The target is the YCII-related domain-containing protein.

Target sequence: MYLVHAALQPVPPGRPLPADARELLRSAVRPEDRVEHVVVHPEAFPDPVLGVYLLADSLAAAESRTAGFCRRALATVPEFAGWTATKVAAPLVTPFYERLLSAPAGPGRNGPGTFPSS

Starting minibinder sequence: SKEMRRLAISASRVAIEDLYEMIKILQRQLKNPNISKKDRKDHKQNVKDDKKARAAFKKLLAALLS

All structures and binding changes described here are computational predictions, not measurements.

The first mutant applies M4I+E17Y+D18L to the starting binder, which serves as the initial baseline. All three positions lie in helix 1. Binder M4 has no stable target contact, E17 hydrogen-bonds to and rests against target H41, and D18 hydrogen-bonds to target H5, H41 and Y53 while packing against L3 and Y53. The replacements are predicted to render the binder far less sticky toward the target. No reliable binding geometry emerges. Leucine cannot make the side-chain hydrogen bonds of aspartate, which is a plausible cause, although the three effects cannot be separated.

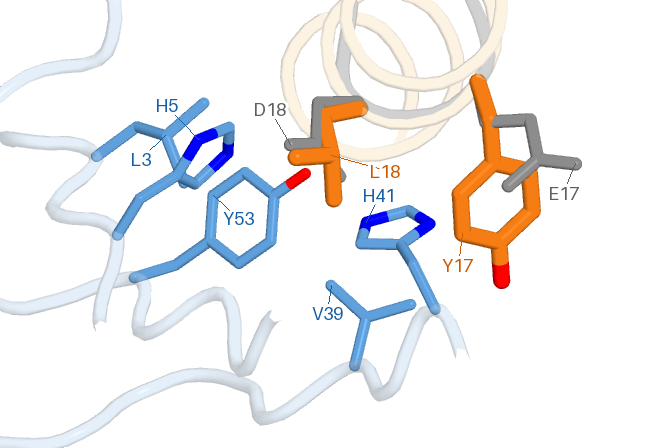
Binder D18L and E17Y are shown with target L3, H5, V39, H41 and Y53, with old side chains in gray, new ones in orange and target residues in blue. Each close-up shows one of several predicted models, with close polar atoms joined by dashes; the discussion ignores those that don't recur across predictions.

In A15L+D18L+K52W, the same replacement of D18 is combined with changes at binder A15, which grazes target Y97, and K52, a helix 2 residue without a regular partner. The prediction classes this set as strongly affinity-reducing, and the binder cannot be placed with confidence. The shared D18L points to the polar network around target H5 and H41, though added bulk at binder position 15 could also interfere.

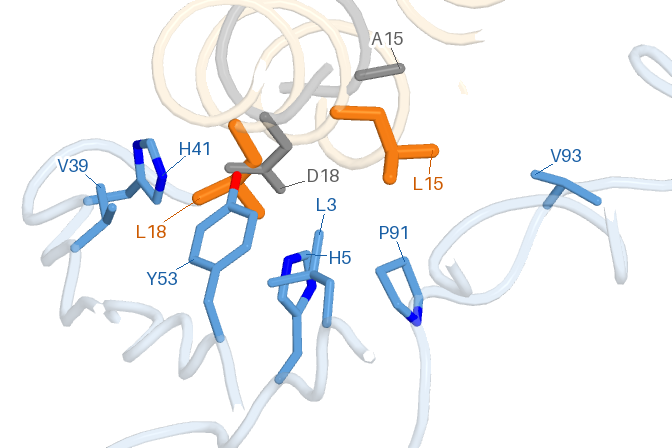
Binder D18L and A15L are shown with target L3, H5, V39, H41, Y53, P91 and V93.

Mutant L26Y+D49E+A56E alters one position in helix 1 and two in helix 2, none of which consistently touches the target. Binding-wise, the variant is predicted to be improved. The binder shifts, with Y26 lying against target M1, E49 forming a salt bridge with target R109, and E56 meeting target L100. Each new side chain is longer than the old one, so extra reach may explain the gain, but no single replacement can be credited. All three enter the baseline.

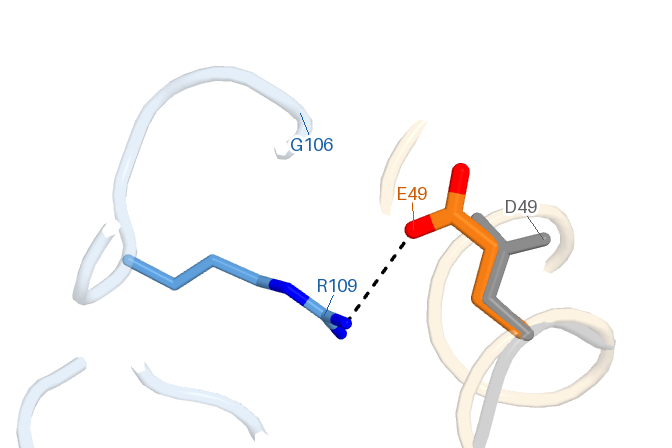
Binder D49E is shown with target G106 and R109.

E21N changes a helix 1 glutamate that hydrogen-bonds to target H37 and packs against H37, V39 and Y53. Carrying E21N, the binder is expected to bind far worse than the baseline, and its position on the target becomes uncertain. Asparagine is shorter and uncharged, so it probably cannot both reach the histidine and cover the neighbouring strand residues.

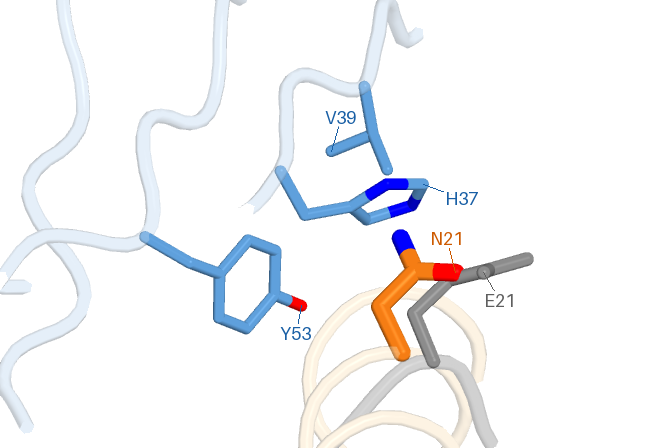
Binder E21N is shown with target H37, V39 and Y53.

The next mutant is A15Y+D18V+L60I. In the baseline, binder A15 has no persistent contact and L60, in helix 2, rests on target F96. Binder D18 touches target L3, hydrogen-bonds to H5 and H41, and bonds through its backbone to Y53. In the model, the combination appears to compromise binding severely, leaving no dependable pose. Valine, like leucine, offers the target histidines no polar side-chain partner, although the large tyrosine at position 15 is another possible cause.

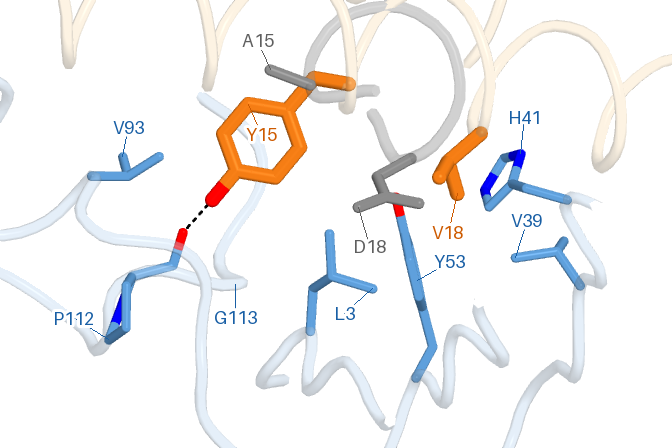
Binder D18V and A15Y are shown with target L3, V39, H41, Y53, V93, P112 and G113.

E49A+F57V shortens two helix 2 residues: E49, which pairs with target R109, and F57, which lies against target Y97. Assessed against the target, this variant shows a large loss in predicted affinity. No trustworthy complex is obtained. Removing a salt bridge and an aromatic contact together may loosen helix 2 from the target's loops, but the share of each is unknown.

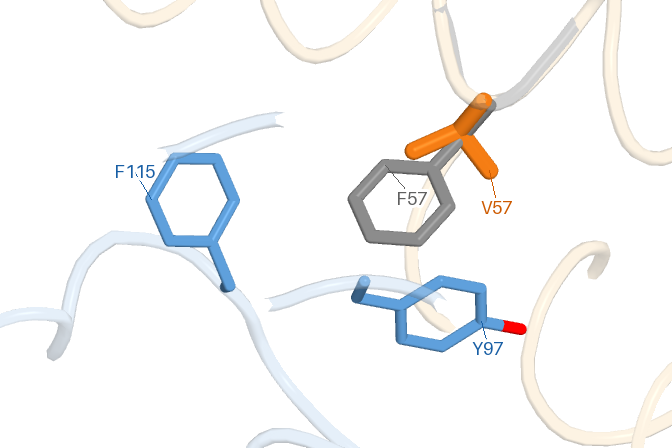
Binder F57V is shown with target Y97 and F115.

S10A+L60V affects both helices. Binder S10 sits against target F45 and hydrogen-bonds to its backbone, while binder L60 contacts target F96. The pair renders the modelled binder much less sticky toward the target. In a shifted pose, A10 only brushes target F45 and V60 meets target L100. Loss of the serine hydroxyl is a reasonable explanation, since a bond to the target backbone could hold helix 1 in register, but the smaller residue at position 60 may contribute.

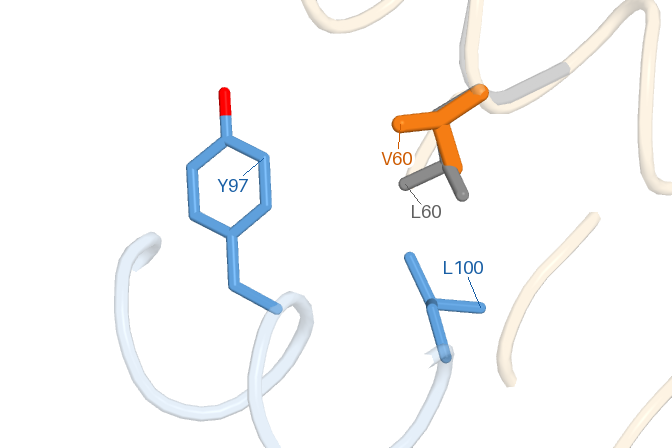
Binder L60V is shown with target Y97 and L100.

Y26N+N46Q replaces the helix 1 tyrosine that covers target M1 and a helix 2 asparagine that touches and hydrogen-bonds to target R109. The computed effect is approximately affinity-neutral, and the baseline is retained. Neither new residue keeps a stable contact. As the binder moves, its D50 also loses a salt bridge with target R109, and its F57 leaves target Y97. The contacts do not explain why these losses cost so little.

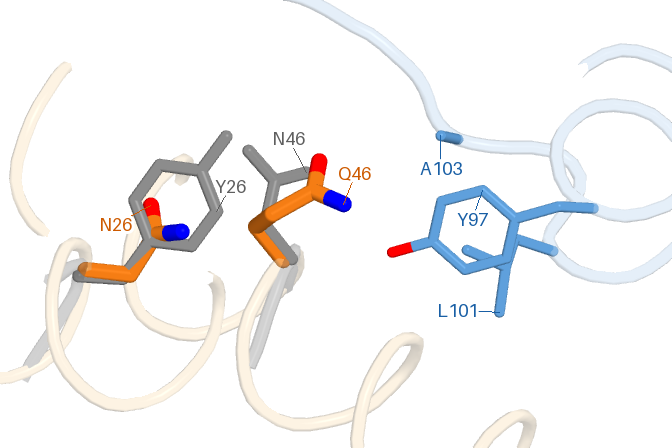
Binder N46Q and Y26N are shown with target Y97, L101 and A103.

L60I alone exchanges the leucine against target F96 for its β-branched isomer. In terms of predicted binding, the variant is essentially unchanged, and it is not adopted. The pose adjusts, I60 has no lasting contact, and binder N46 loses its hydrogen bond to target R109. This tolerance suggests that the loss with A15Y+D18V+L60I arises mainly at position 15 or 18. It also directs suspicion toward S10A in S10A+L60V, although valine and isoleucine need not behave alike.

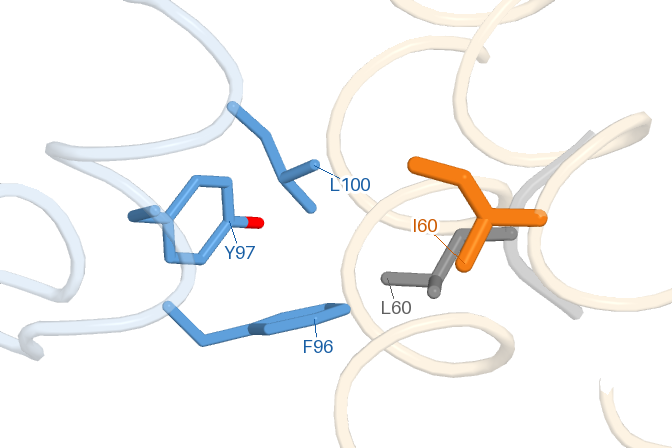
Binder L60I is shown with target F96, Y97 and L100.

E17L+E56A replaces the helix 1 glutamate that hydrogen-bonds to and lies against target H41, and returns binder position 56, which touches target L100, to alanine. With these replacements, the binder is predicted to bind better than the baseline. In the adjusted pose, L17 packs against target V39 and H41, while A56 has no steady partner. Binder M22 gains contact with target M1, and binder E21 loses contact with target V39. A nonpolar side chain may suit this strand surface better than a carboxylate, though E17L is not tested alone. Both replacements are carried forward.

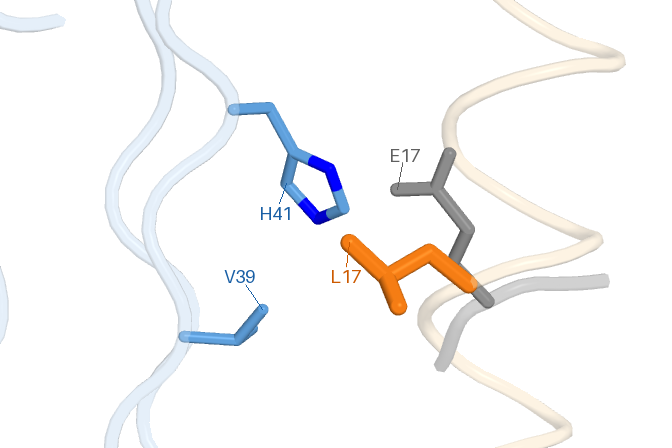
Binder E17L is shown with target V39 and H41.

E49N changes a helix 2 glutamate that, in the new baseline, no longer engages the target consistently. According to the calculation, it appears to be neutral, and the baseline keeps E49. N49 likewise finds no partner, and a shift in pose separates binder Y26 from target M1. The charge at position 49 seems dispensable in this background.

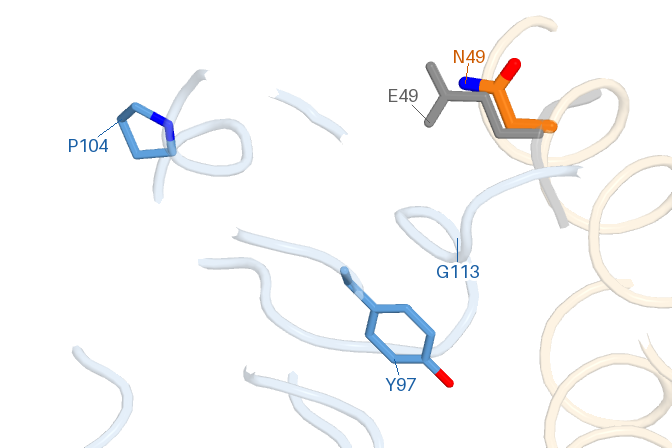
Binder E49N is shown with target Y97, P104 and G113.

Q29K lies toward the end of helix 1, where the glutamine makes only glancing contact with target M1 and E36. Evaluated against the target, the variant gives a gain in computed affinity. K29 forms a salt bridge with target E36, and binder I25 gains packing against target M1. A long, positively charged side chain probably complements the acidic strand residue and steadies this end of the helix. Q29K joins the baseline.

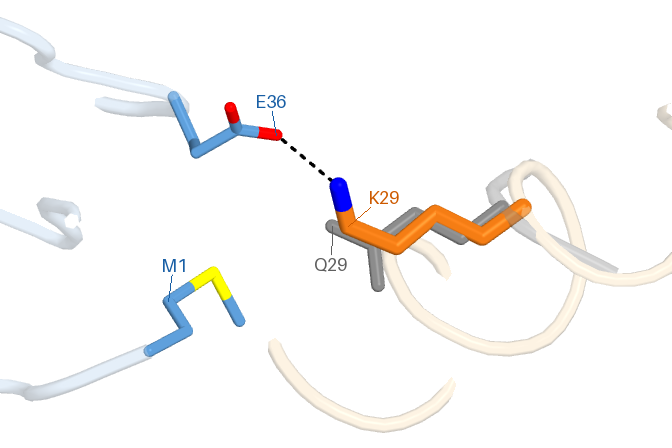
Binder Q29K is shown with target M1 and E36.

S12Q enlarges a helix 1 serine that has no sustained target contact. The replacement is predicted to make the binder far less sticky toward the target, and no confident placement results. The baseline contacts do not account for this. One possibility is that there is little room for a larger side chain at this position.

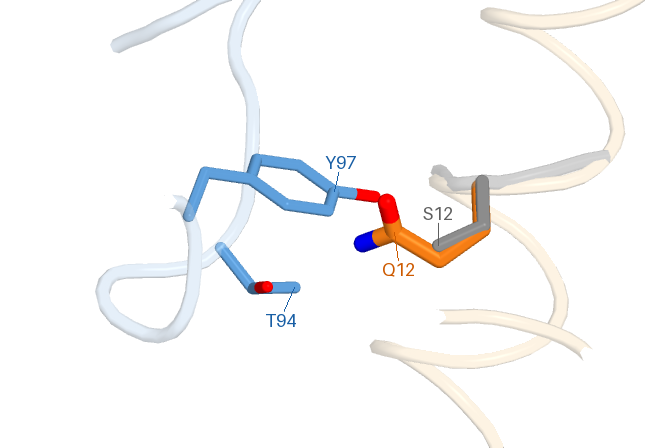
Binder S12Q is shown with target T94 and Y97.

S12T+M22Q combines a smaller addition at that serine with replacement of binder M22, which lies against target M1 and Y53. The model marks the pair as strongly affinity-reducing and gives no reliable pose. Glutamine would put a polar amide on a largely nonpolar patch, while the branched threonine could crowd position 12 or strain the helix. Either or both may be responsible.

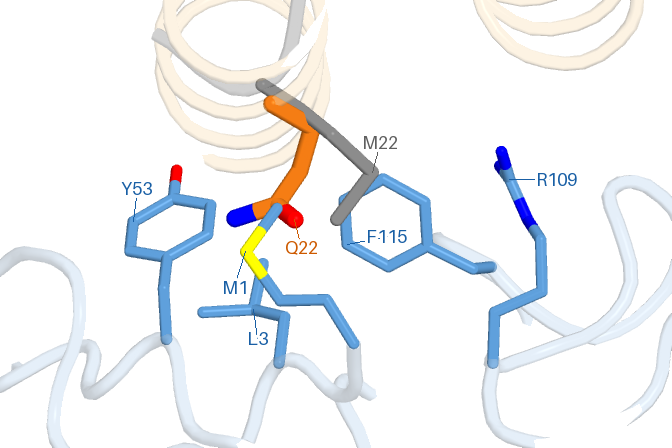
Binder M22Q is shown with target M1, L3, Y53, R109 and F115.

R6P+M22L alters the same methionine together with binder R6, which leans on target F45 early in helix 1. For binding, the variant is modelled as impaired. P6 still touches target F45, and L22 contacts target Y53 and F115 but not M1. Target V39 is now met by binder E21 in place of L17. Proline may disturb the helix, and leucine may lack the reach of methionine, but the two effects are not separated.

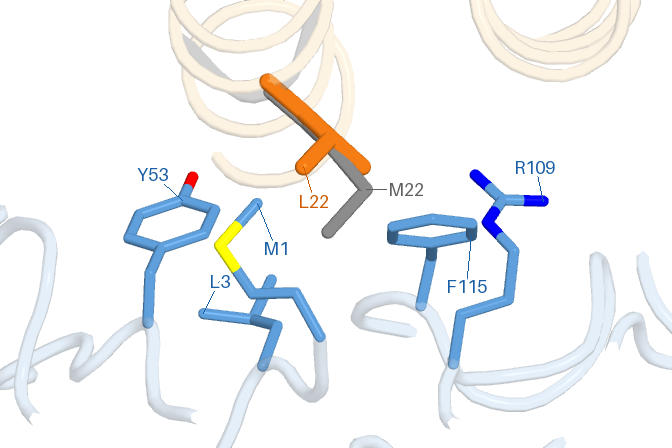
Binder M22L is shown with target M1, L3, Y53, R109 and F115.

S10A+D18H+L19M changes three helix 1 residues. S10 bonds to the backbone of target F45, the D18 side chain bonds to target H5 and H41, and L19 has no regular contact. Carrying this set, the binder is expected to bind much worse than the baseline, and its orientation is unresolved. Alanine lacks the hydroxyl, and histidine is bulkier than aspartate and lacks its negative charge, so both polar anchors may be disrupted at once.

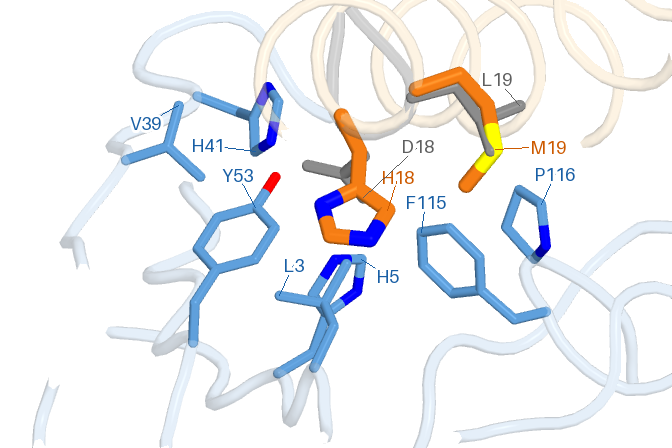
Binder D18H and L19M are shown with target L3, H5, V39, H41, Y53, F115 and P116.

R6V+Y26D acts at opposite ends of helix 1, where R6 contacts target F45 and Y26 contacts target M1. Against the target, this variant registers a large predicted loss in affinity, with no well-defined complex. Because Y26N is tolerated in an earlier mutant, loss of the ring alone seems an insufficient reason. The new negative charge, or the short reach and low helix propensity of valine, may matter more.

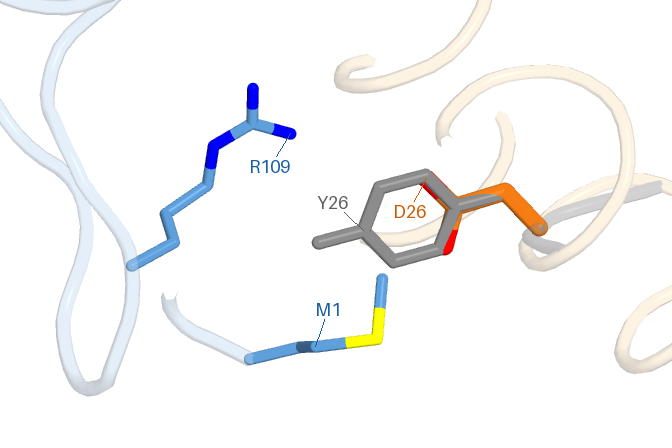
Binder Y26D is shown with target M1 and R109.

R28H replaces a helix 1 arginine that holds no steady contact with the target. In the prediction, it leaves the binder about as sticky as before, and the baseline stands. The pose moves, but H28 also remains unengaged. Unlike the adjacent K29, this position probably contributes little to recognition.

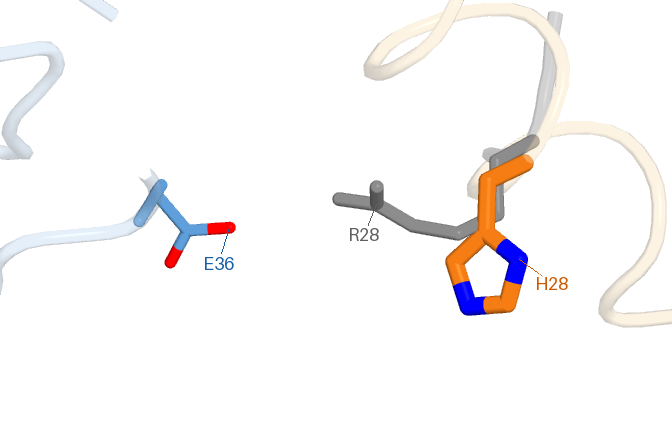
Binder R28H is shown with target E36.

E3Y+A11M enlarges two helix 1 residues that lightly touch target F45 and V93, respectively. The pair is predicted to be roughly affinity-neutral and is not adopted. Y3 packs against target F45, and M11 against target L92 and V93. As the binder shifts, its E21 takes over the contact with target V39 from L17, and its M22 loses target M1. The added packing may be offset by these losses.

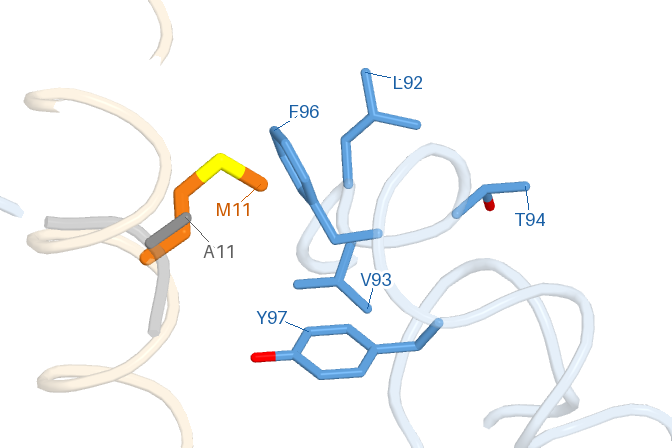
Binder A11M is shown with target L92, V93, T94, F96 and Y97.

The best design of the series carries E17L+L26Y+Q29K+D49E, with position 56 back at its starting alanine. Its interface is modelled with confidence, and its predicted binding is far better than that of the starting binder.

Final sequence: SKEMRRLAISASRVAILDLYEMIKIYQRKLKNPNISKKDRKDHKQNVKEDKKARAAFKKLLAALLS

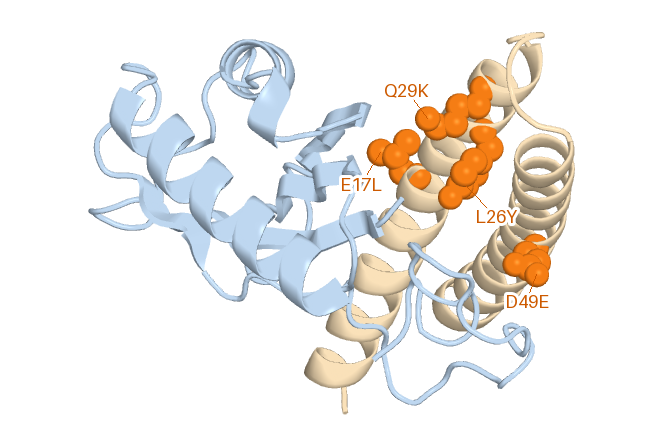
The whole final complex is shown with the target in pale blue, the binder in pale orange and the side chains that differ from the start as orange spheres.

For this target, the predictions favor a helix 1 that lays precisely sized polar residues across the strands and an adjoining loop. Binder E21, which bonds to target H37, has the most direct support. Binder D18 engages target H5 and H41, and binder S10 bonds to the backbone of target F45. Every mutant that replaces D18 or S10 fares far worse, although each also carries other changes. A lysine at binder position 29, opposite target E36, improves predicted binding on its own.

Around these anchors, the predictions favor nonpolar packing: binder V14 on target H41, L17 on target V39 and H41, and M22 and I25 on target M1 and Y53, with binder R6 and L7 against target F45. Helix 2 places the aromatic F57 against target V93 and Y97, and the polar N46 and D50 beside target R109, though its contacts can lapse with little predicted cost. Binder positions 3, 11, 26, 28, 46, 49 and 60 each accept at least one alternative in the backgrounds tested.

The predictions argue against shortening binder E21 to asparagine or enlarging S12 to glutamine, even though the serine has no steady target contact. With less certainty, because the evidence comes from combined replacements, they also disfavor nonpolar or bulky residues at position 18, loss of the hydroxyl at 10, glutamine or leucine at 22, proline or valine at 6, aspartate at 26, and loss of the aromatic ring at 57.